# Nanobody variants against a DUF3786 domain-containing protein

The target is a DUF3786 domain-containing protein from Dehalococcoides.

Target sequence: MINSGEGFRLPDQRNFELATQRTLELNRSRFLATQDFNKICQNSGAVFQPPFIQLEYFGFKVKVDTRNAAVTSPDTDLSLREEALILHYLLKADRTPVLHEQISFKELPEGANYQPVFYNRVLKGLIALYTADKAKLSLSALSLGGKKTDQADMSFLFQALPRLPLWLVFWQGDDEFPPEGNIIFDRSISHYLDTEAITEICQNLGHRLSQKTP

Starting nanobody, numbered sequentially: EVQLLESGGGEVQPGGSLRLSCAASGFTFSLYHMSWYRQAPGKQREWVSYIRVGGRTKYAESVKGRFTISRDNAKNTLYLQMSSLRAEDTAVYYCAKHNKGTPPGSNNDKLDVWGQGTLVTVKP

A model of the two together, with the target as the first chain:
């Protein structure tokens, strides 16, 4: 069942599962009602090879069967939350190119209002991983297809979805300042996920990082 | 092109106040730590104050209680409110952009970018 690992807060597991199942069923219904899978692929950066839409999710190969909206991967087990998120991405995508302007969560629609939730559900746990063992976190990030970048004290670029880069960044602490961490987005991200789904994909990253040990 | 432009310097009497501004362009201001440095004639450049992306601040002991660093991310502007100015505060003041989490109190000259500076003169 859904378990986002250490350092993350989750809603009650049963209520969360029911809400996730309803979301997945809604997204499947909307996906199956679409008339133009070529357009979905053009908009999202996925590839249509009928009857499948193919894309990468954090470097994992993903197939979406256009006949039944099944979302699968030969590389990993996808959670119900991840399946629902991938369908949401495909449905929302509008072909907006990467705009090459980094923004933080606070700059998203309603982002300032949701920042405490984002901190508690995403950043707190990531900072804890960083503080506990920077080398282990770095290896986990590389194992998930992260590319090391020169931003901050430690940083990785993840291609979460074809048009959706994420930067995971950390700054070390000292005797007066605590360590800090963030996930940074391209300004185009709201064209592909709403703010709640952005929180969710960041939680998914945090969960996968906490499960990867060298 | 990353650019930092300081302004607000000038002449002031001892005990007076000035507000320095640093206009930033060419990068996403809200994602970077920022600082003020100063350099008196014939002296080494010294750190004055630091503000992290999260808003935490730190001050050199010589200015603590008299200077306040702040930022306005919507305007891409860094500020230094200076009060109770003394003759020893006379210097060219520079803002600086940090990529790394440089510890407060570091006189690290390997900062990413420096501004042109603004002169503050406190009359004797």
């Amino acid at each position: 069942m859904i378990n986002s690992g250490e350092g993350f807060r989750l809603p009650d597991q049963r209520n969360f599962e029911l809400a996730t199942q309803r979301t997945l069923e809604l997204n499947r219904s909307r996906f199956l009602a679409t008339q133009d899978f070529n357009k979905i692929c053009q908009n999202s950066g996925a590839v249509f090879q009928p009857p499948f839409i193919q894309l990468e999710y954090f470097g994992f190969k993903v197939k979406v069967d256009t006949r039944n909206a099944a979302v699968t991967s030969p590389d990993t087990d996808l959670s119900l939350r991840e399946e629902a998120l991938i369908l949401h991405y495909l449905l929302k995508a509008d072909r907006t190119p990467v705009l090459h302007e980094q923004i933080s969560f606070k700059e998203l629609p309603e982002g300032a209002n949701y920042q405490p939730v984002f901190y508690n559900r995403v950043l707190k746990g990531l900072i804890a991983l960083y503080t506990a063992d920077k080398a282990k976190l770095s290896l986990s990030a590389l194992s998930l297809g992260g590319k090391k970048t020169d931003q901050a004290d430690m940083s990785f670029l993840f291609q979460a979805l074809p048009r959706l880069p994420l930067w995971l960044v950390f700054w070390q602490g000292d005797d007066e300042f605590p360590p800090e961490g963030n996930i940074i987005f391209d300004r185009s991200i709201s064209h592909y996920l709403d703010t709640e789904a952005i929180t969710e994909i960041c939680q998914n990253l945090g969960h996968r990082l906490s499960q990867k040990t060298p | 092109e990353v650019q930092l432009l300081e302004s607000g310097g000038g002449e002031v009497q001892p005990g007076g106040s000035l507000r320095l501004s640093c206009a930033a362009s060419g990068f996403t201001f809200s994602l970077y730590h920022m600082s003020w440095y100063r350099q008196a004639p014939g002296k080494q450049r010294e750190w004055v104050s630091y503000i992290r992306v999260g808003g935490r601040t730190k001050y050199a002991e010589s200015v603590k209680g008299r200077f306040t660093i702040s930022r306005d991310n919507a305007k891409n502007t860094l500020y230094l409110q200076m009060s109770s100015l003394r003759a020893e505060d006379t210097a060219v003041y520079y803002c600086a952009k940090h990529n790394k989490g440089t510890p407060p109190g570091s006189n690290n000259d390997k900062l990413d970018v420096w501004g042109q500076g603004t002169l503050v003169t406190v009359k004797p």

All structures and outcomes here come from computational prediction, not from measurement.

## Round 1: Thr102Gly

Binder Thr102, in CDR3, has no steady target contact. Does Thr102Gly damage predicted binding?

Result: It doesn't; predicted binding is stable. Glycine makes no steady contact either, and the starting design remains the baseline.

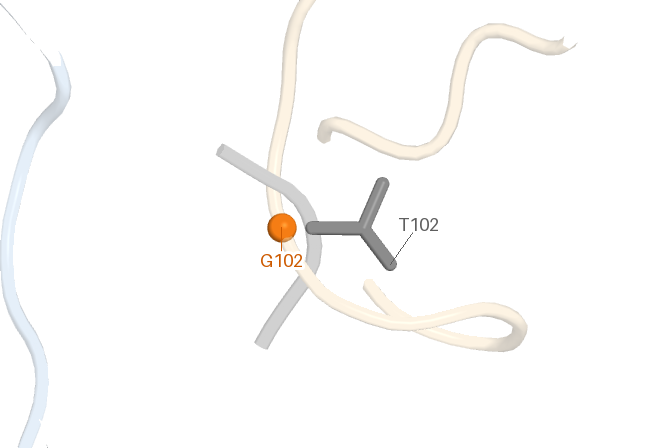
Thr102Gly, with the old side chain gray and the new orange; target residues, otherwise blue, are too distant to appear. The close-ups each come from a single predicted structure, whose polar contacts are dashed; the text follows the consensus of the predictions, so the two can differ.

## Round 2: Asn99Phe + Lys100Tyr

In CDR3, the backbone of Asn99 hydrogen-bonds to target Ala152 and Trp171, while binder Lys100 bonds to Ala152's backbone. Is predicted binding better after Asn99Phe + Lys100Tyr, or not?

Result: Not. It's far worse, and the binder cannot be placed reliably. Two aromatic rings may crowd this loop, but neither mutation can be blamed individually.

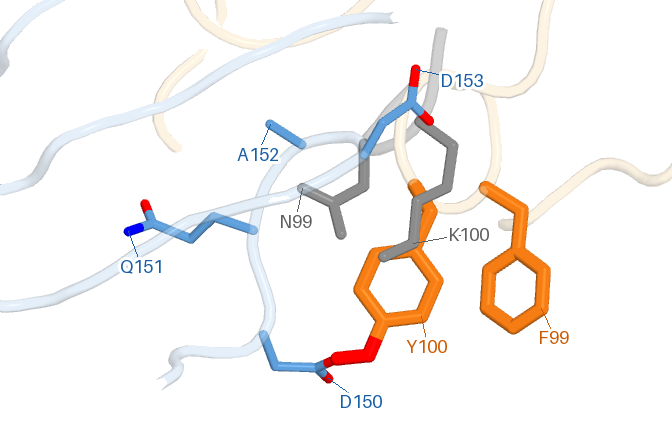
Asn99Phe + Lys100Tyr beside target Asp150 through Asp153.

## Round 3: Arg52Lys + Arg56Ser

CDR2's Arg52 forms a salt bridge with target Glu180, hydrogen-bonds to Gln172's backbone and rests against Phe177. Binder Arg56 contacts target Phe177 and Pro178. Would Arg52Lys + Arg56Ser hurt the binder's grip?

Result: Yes, it is predicted to weaken binding greatly, leaving no dependable pose. Lysine keeps the charge but may miss arginine's reach and branched hydrogen-bonding group, although Arg56Ser clouds that interpretation.

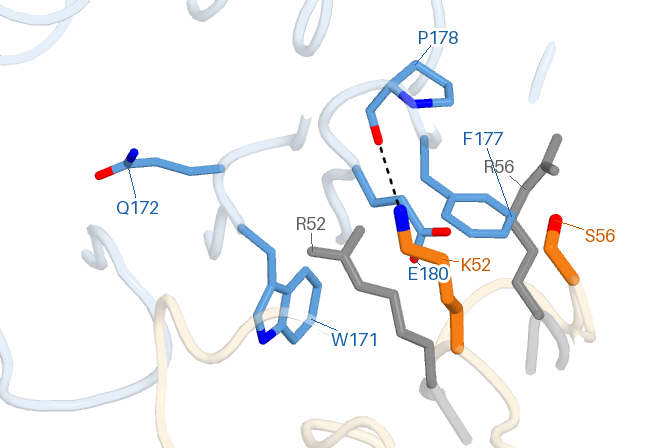
Arg52Lys + Arg56Ser near target Gln172, Phe177, Pro178 and Glu180.

## Round 4: Tyr50Arg + Arg52Leu

Tyr50 and Arg52 of CDR2 both lie against target Phe177, and the arginine also engages Gln172 and Glu180. Does Tyr50Arg + Arg52Leu strengthen the binder's hold?

Result: No, modelled binding gets much weaker, and the pose is uncertain. An arginine at position 50 apparently cannot stand in for the one removed, though the two effects are not separated.

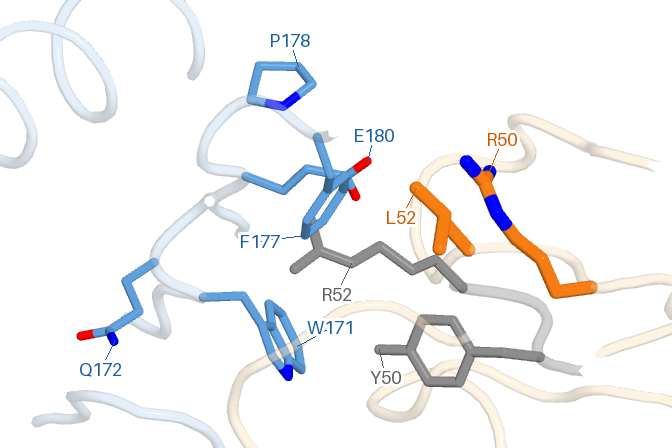
Tyr50Arg + Arg52Leu near target Gln172, Phe177 and Glu180.

## Round 5: Lys58Val

CDR2's Lys58 lies against target Glu176 and Phe177, forming a salt bridge with the glutamate. Does Lys58Val damage binding?

Result: It does; predicted binding suffers, and no reliable pose emerges. Short, uncharged valine cannot form the salt bridge, which is the likely cost. The baseline is still the starting design.

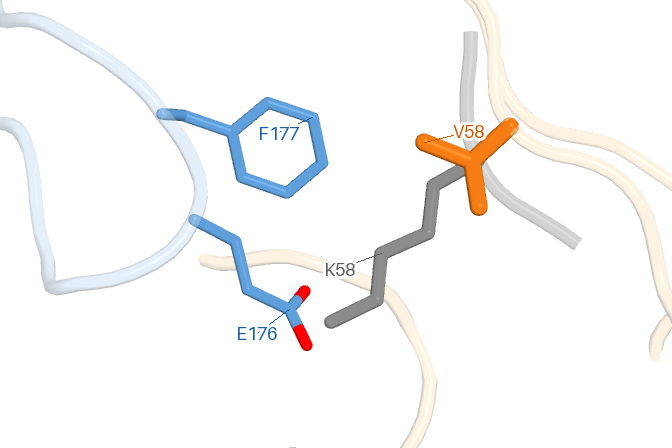
Lys58Val beside target Glu176 and Phe177.

## Round 6: Tyr50Leu

The ring of CDR2's Tyr50 rests against target Phe177. Is predicted binding better after Tyr50Leu, or not?

Result: Better, yes, and Tyr50Leu joins the baseline. Leucine has no steady target contact, but the pose shifts. Binder Leu31 gains contact with target Trp171, and binder Lys100 with target Asp150. Binder Thr28 switches its hydrogen bond from the backbone of target Gln102 to its side chain, while both bonds to target Ala152 disappear. The smaller residue may let the binder settle more comfortably overall.

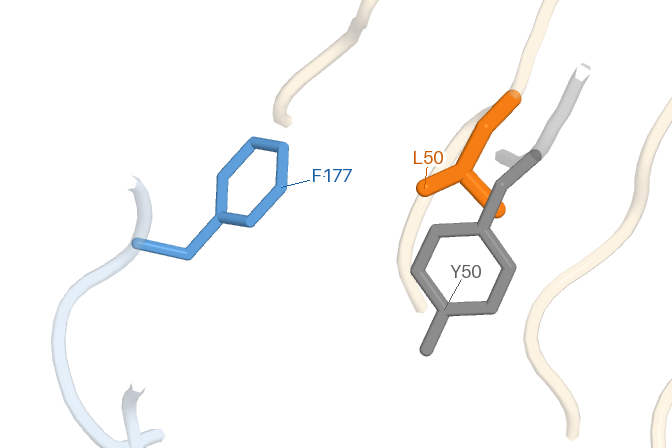
Tyr50Leu beside target Phe177.

## Round 7: Thr102Gly

In the shifted baseline, binder Thr102 hydrogen-bonds to target Asp153 through both backbone and side chain, and also to the backbone of target Gln172. Would Thr102Gly hurt the grip here?

Result: Yes, it is expected to weaken binding. Glycine keeps none of these contacts. A mutation that is neutral in round 1 probably matters now because the threonine has entered the interface.

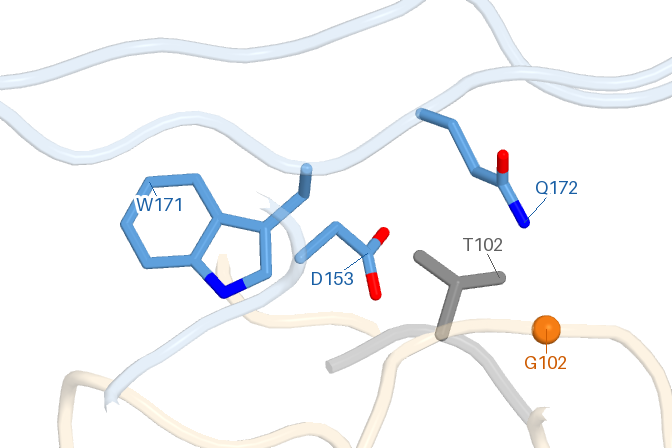
Thr102Gly near target Asp153, Trp171 and Gln172.

## Round 8: Ser30Ile

Ser30, in CDR1, only grazes target Ile184. Does Ser30Ile strengthen the binder's hold?

Result: Yes, it greatly strengthens predicted binding and is carried forward. Isoleucine nestles against target Ile103, Ser104 and Ile184, and binder Leu31 gains contact with target Gln151. The branched hydrocarbon probably covers a nonpolar patch that small, polar serine leaves exposed.

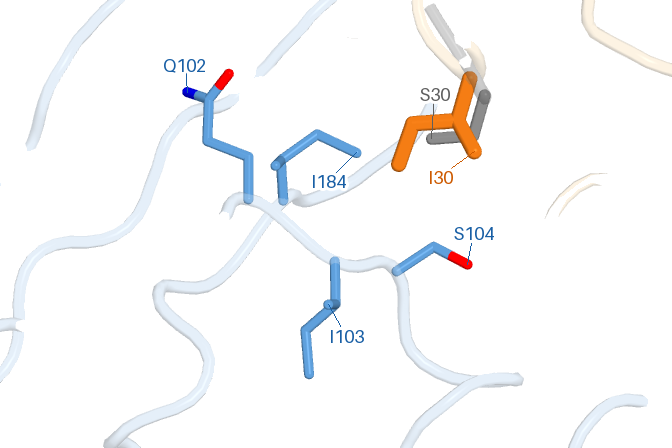
Ser30Ile with target Gln102, Ile103, Ser104 and Ile184.

## Round 9: Thr102Gly

With Ile30 in place, binder Thr102 still hydrogen-bonds to target Asp153 and lies against Gln172. Does Thr102Gly damage binding in this setting?

Result: It does; computed binding suffers. Glycine again has no steady contact, and binder Lys100 lets go of target Asp150 and Gln151, although binder Leu50 gains target Phe177. Threonine seems to help anchor CDR3.

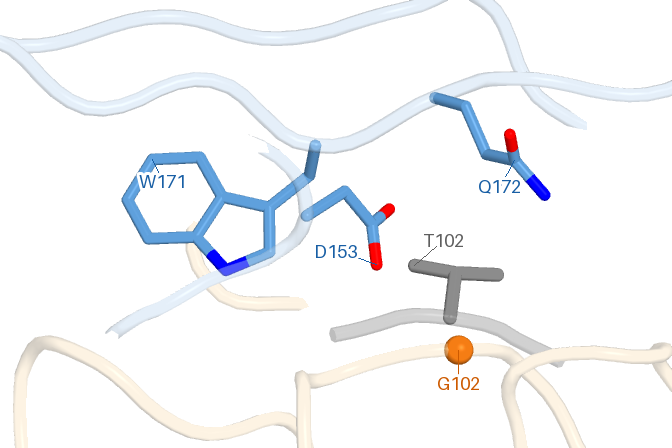
Thr102Gly beside target Asp153, Trp171 and Gln172.

## Round 10: Arg56Ser + Gly101Tyr

CDR2's Arg56 contacts target Phe177 and Pro178, while CDR3's Gly101 merely brushes target Ala152, Asp153 and Trp171. Is predicted binding better after Arg56Ser + Gly101Tyr, or not?

Result: Better, yes, and both mutations enter the baseline. The serine retains contact with Phe177. The tyrosine lies against target Asp174 and hydrogen-bonds to it, while its backbone bonds to Asp153.

Binder Arg52 and Lys100 gain hydrogen bonds to the backbones of target Pro178 and Ala152, respectively. The lysine leaves target Asp150 and Gln151, and binder Thr102 loses its backbone bond to Asp153. Tyrosine's reach and hydroxyl plausibly help, but the gain belongs to the pair.

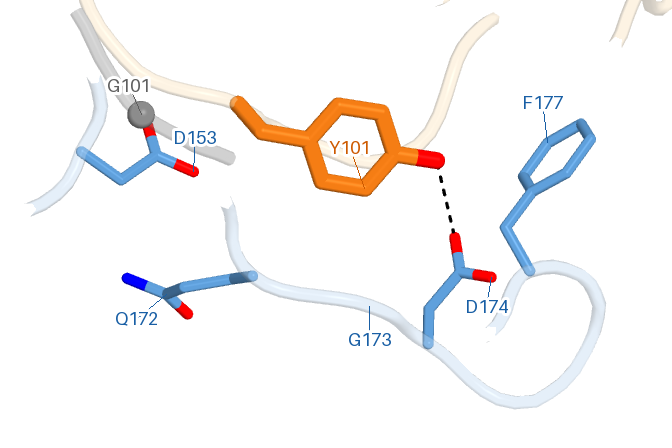
Gly101Tyr near target Asp153 and Asp174, with the old binder overlaid on the new pose.

## Round 11: Lys100Pro

CDR3's Lys100 now hydrogen-bonds to the backbone of target Ala152 and Asp153. Would Lys100Pro hurt the binder's grip?

Result: Yes, predicted binding weakens sharply. Proline only skims Asp153. It has no hydrogen-bond donor, and its ring may also distort the loop.

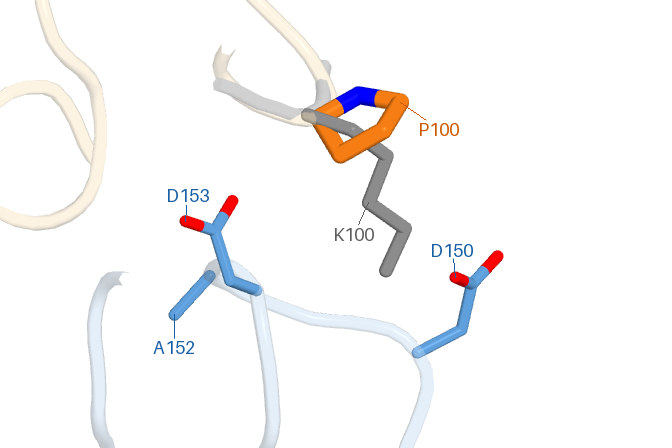
Lys100Pro near target Asp150, Ala152 and Asp153.

## Round 12: Lys100Gly

The baseline keeps Lys100 and its bonds to target Ala152 and Asp153. Does Lys100Gly strengthen the hold?

Result: No, modelled binding gets weaker. Glycine scarcely reaches Asp153. Since both flexible and rigid replacements lose ground, the lysine side chain itself probably matters, with proline's stiffness an extra cost.

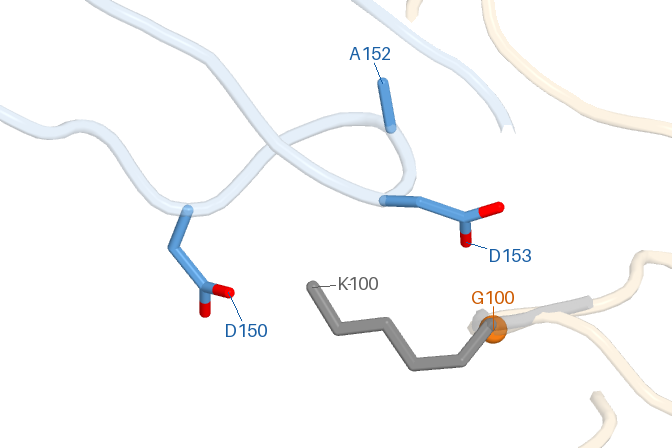
Lys100Gly near target Asp150, Ala152 and Asp153.

## Round 13: Lys100Gly + Tyr101Gly

Together, binder Lys100 and Tyr101 tie CDR3 to target Ala152, Asp153 and Asp174. Does Lys100Gly + Tyr101Gly damage binding?

Result: It does; predicted binding suffers. Neither glycine holds a steady contact. Binder Lys58 switches its salt bridge from target Glu176 to Asp174, binder Ile30 loses target Ser104, and binder Arg52 loses its bond to target Pro178. Stripping the loop appears to disturb distant contacts too.

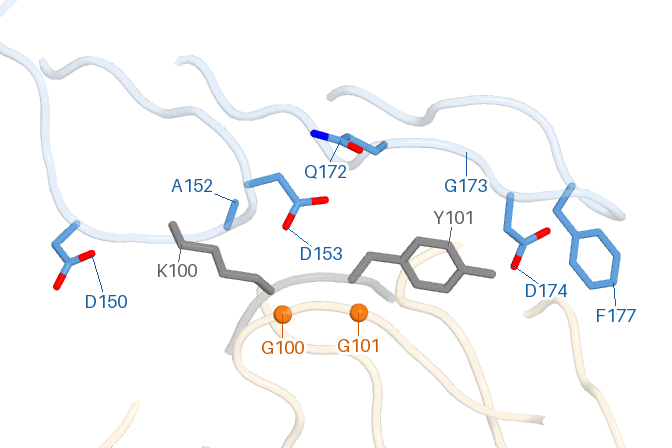
Lys100Gly + Tyr101Gly with target Ala152, Asp153 and Asp174.

## Round 14: Arg52Leu

CDR2's Arg52 pairs with target Glu180, bonds to the backbones of Gln172 and Pro178, and leans on Phe177. Is predicted binding better after Arg52Leu, or not?

Result: Not. It's far worse. Leucine preserves only the Phe177 contact, suggesting that nonpolar packing cannot replace arginine's charge and hydrogen bonds.

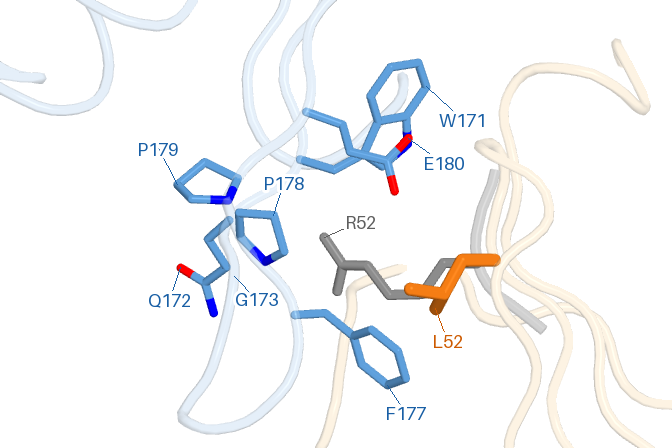
Arg52Leu among target Gln172, Phe177, Pro178 and Glu180.

## Round 15: Thr57Tyr + Tyr101Met

CDR2's Thr57 grazes target Phe177, while CDR3's Tyr101 hydrogen-bonds to target Asp153 and Asp174. Would Thr57Tyr + Tyr101Met hurt the grip?

Result: Yes, it is expected to weaken binding severely. Binder Tyr57 still only grazes Phe177, methionine hardly meets either aspartate, and binder Lys100 loses its bond to target Ala152. Losing the hydroxyl at position 101 is a plausible cause, but neither mutation is tested alone.

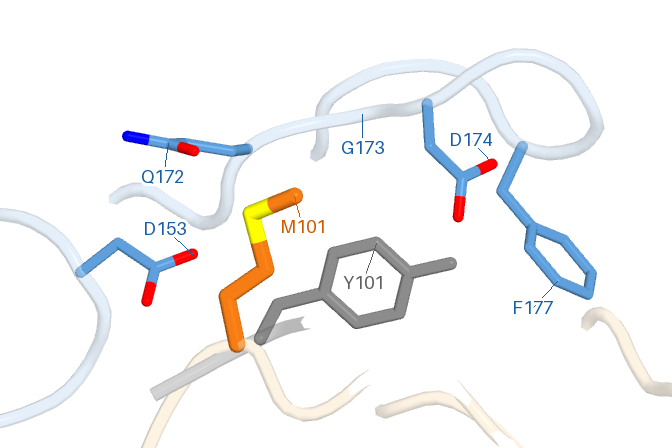
Tyr101Met near target Asp153, Asp174 and Phe177.

## Round 16: Arg52Ser

Binder Arg52 spans target Gln172, Phe177, Pro178 and Glu180. Does Arg52Ser strengthen the binder's hold?

Result: No, computed binding gets much weaker. Serine contacts Phe177 and hydrogen-bonds to Glu180, which binder Val53 now also touches. However, the salt bridge and arginine's bonds to the target backbone vanish, and binder Leu31 and Lys100 lose target Gln151 and Ala152, respectively. A short, neutral polar group appears insufficient.

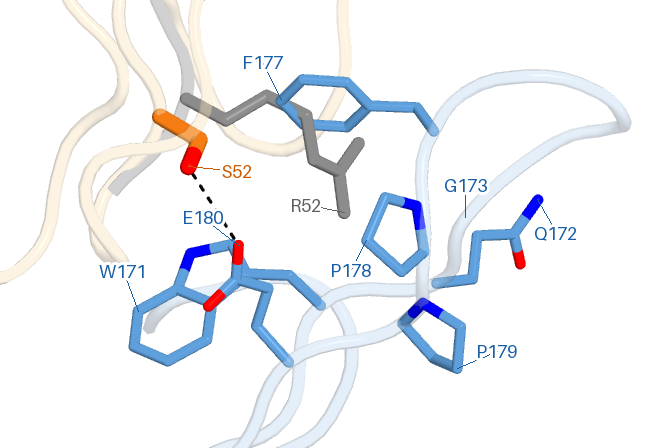
Arg52Ser among target Gln172, Phe177, Pro178 and Glu180.

## Round 17: Asn99Gln

CDR3's Asn99 now makes only glancing contact with target Ala152 and Asp153. Does Asn99Gln damage binding?

Result: It does; predicted binding suffers badly. Glutamine brushes the same residues plus target Asp150, and binder Lys100 loses its bond to Ala152. The extra methylene may displace the loop, but the contacts do not explain so large a loss.

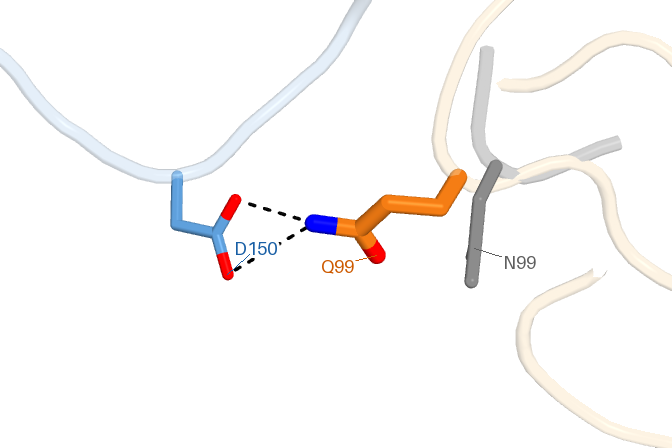
Asn99Gln beside target Asp150.

## Round 18: Ile30Tyr

CDR1's Ile30 sits against target Ile103 and Ser104. Is predicted binding better after Ile30Tyr, or not?

Result: Not. It's far worse, even though tyrosine keeps both contacts, reaches target Ile184 and hydrogen-bonds to Ser104's backbone. Binder Leu31 loses target Val169. The contacts alone do not explain the drop; the ring may be too bulky to let CDR1 seat well.

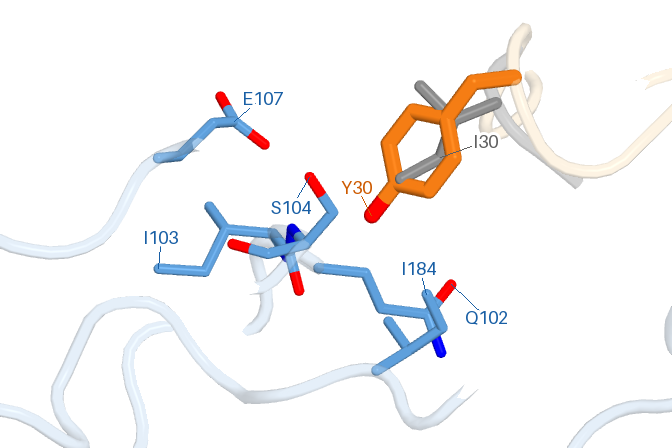
Ile30Tyr with target Ile103, Ser104 and Ile184.

## What the predictions favor

The best design comes from round 10. It carries Ser30Ile + Tyr50Leu + Arg56Ser + Gly101Tyr and is predicted to bind far better than the start.

Its sequence: EVQLLESGGGEVQPGGSLRLSCAASGFTFILYHMSWYRQAPGKQREWVSLIRVGGSTKYAESVKGRFTISRDNAKNTLYLQMSSLRAEDTAVYYCAKHNKYTPPGSNNDKLDVWGQGTLVTVKP

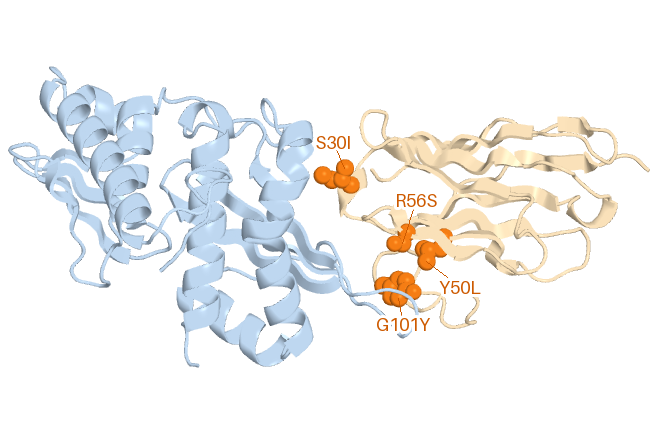
The final complex, with the target pale blue, the binder pale orange and the mutated side chains as orange spheres.

In CDR1, the predictions favor a medium-sized hydrophobic residue at position 30, with isoleucine well ahead of serine and tyrosine. Binder Thr28 bonds to target Gln102, while binder Leu31 and His33, joined by CDR2's Val53, surround target Trp171; these four positions are untested.

In CDR2, they favor positive side chains facing the target's acids: binder Arg52 for Glu180 and the nearby backbone, and binder Lys58 for Glu176. Leucine outranks tyrosine at position 50, and serine is accommodated at 56 alongside Tyr101.

In CDR3, they favor keeping Asn99 and using Lys100, Tyr101 and Thr102 to offer hydrogen bonds around target Ala152, Asp153 and Asp174. The changes to avoid are replacing binder Arg52, removing the charge at 58, enlarging residue 99, and placing tyrosine at 30, proline at 100, or glycine at 100 or 102.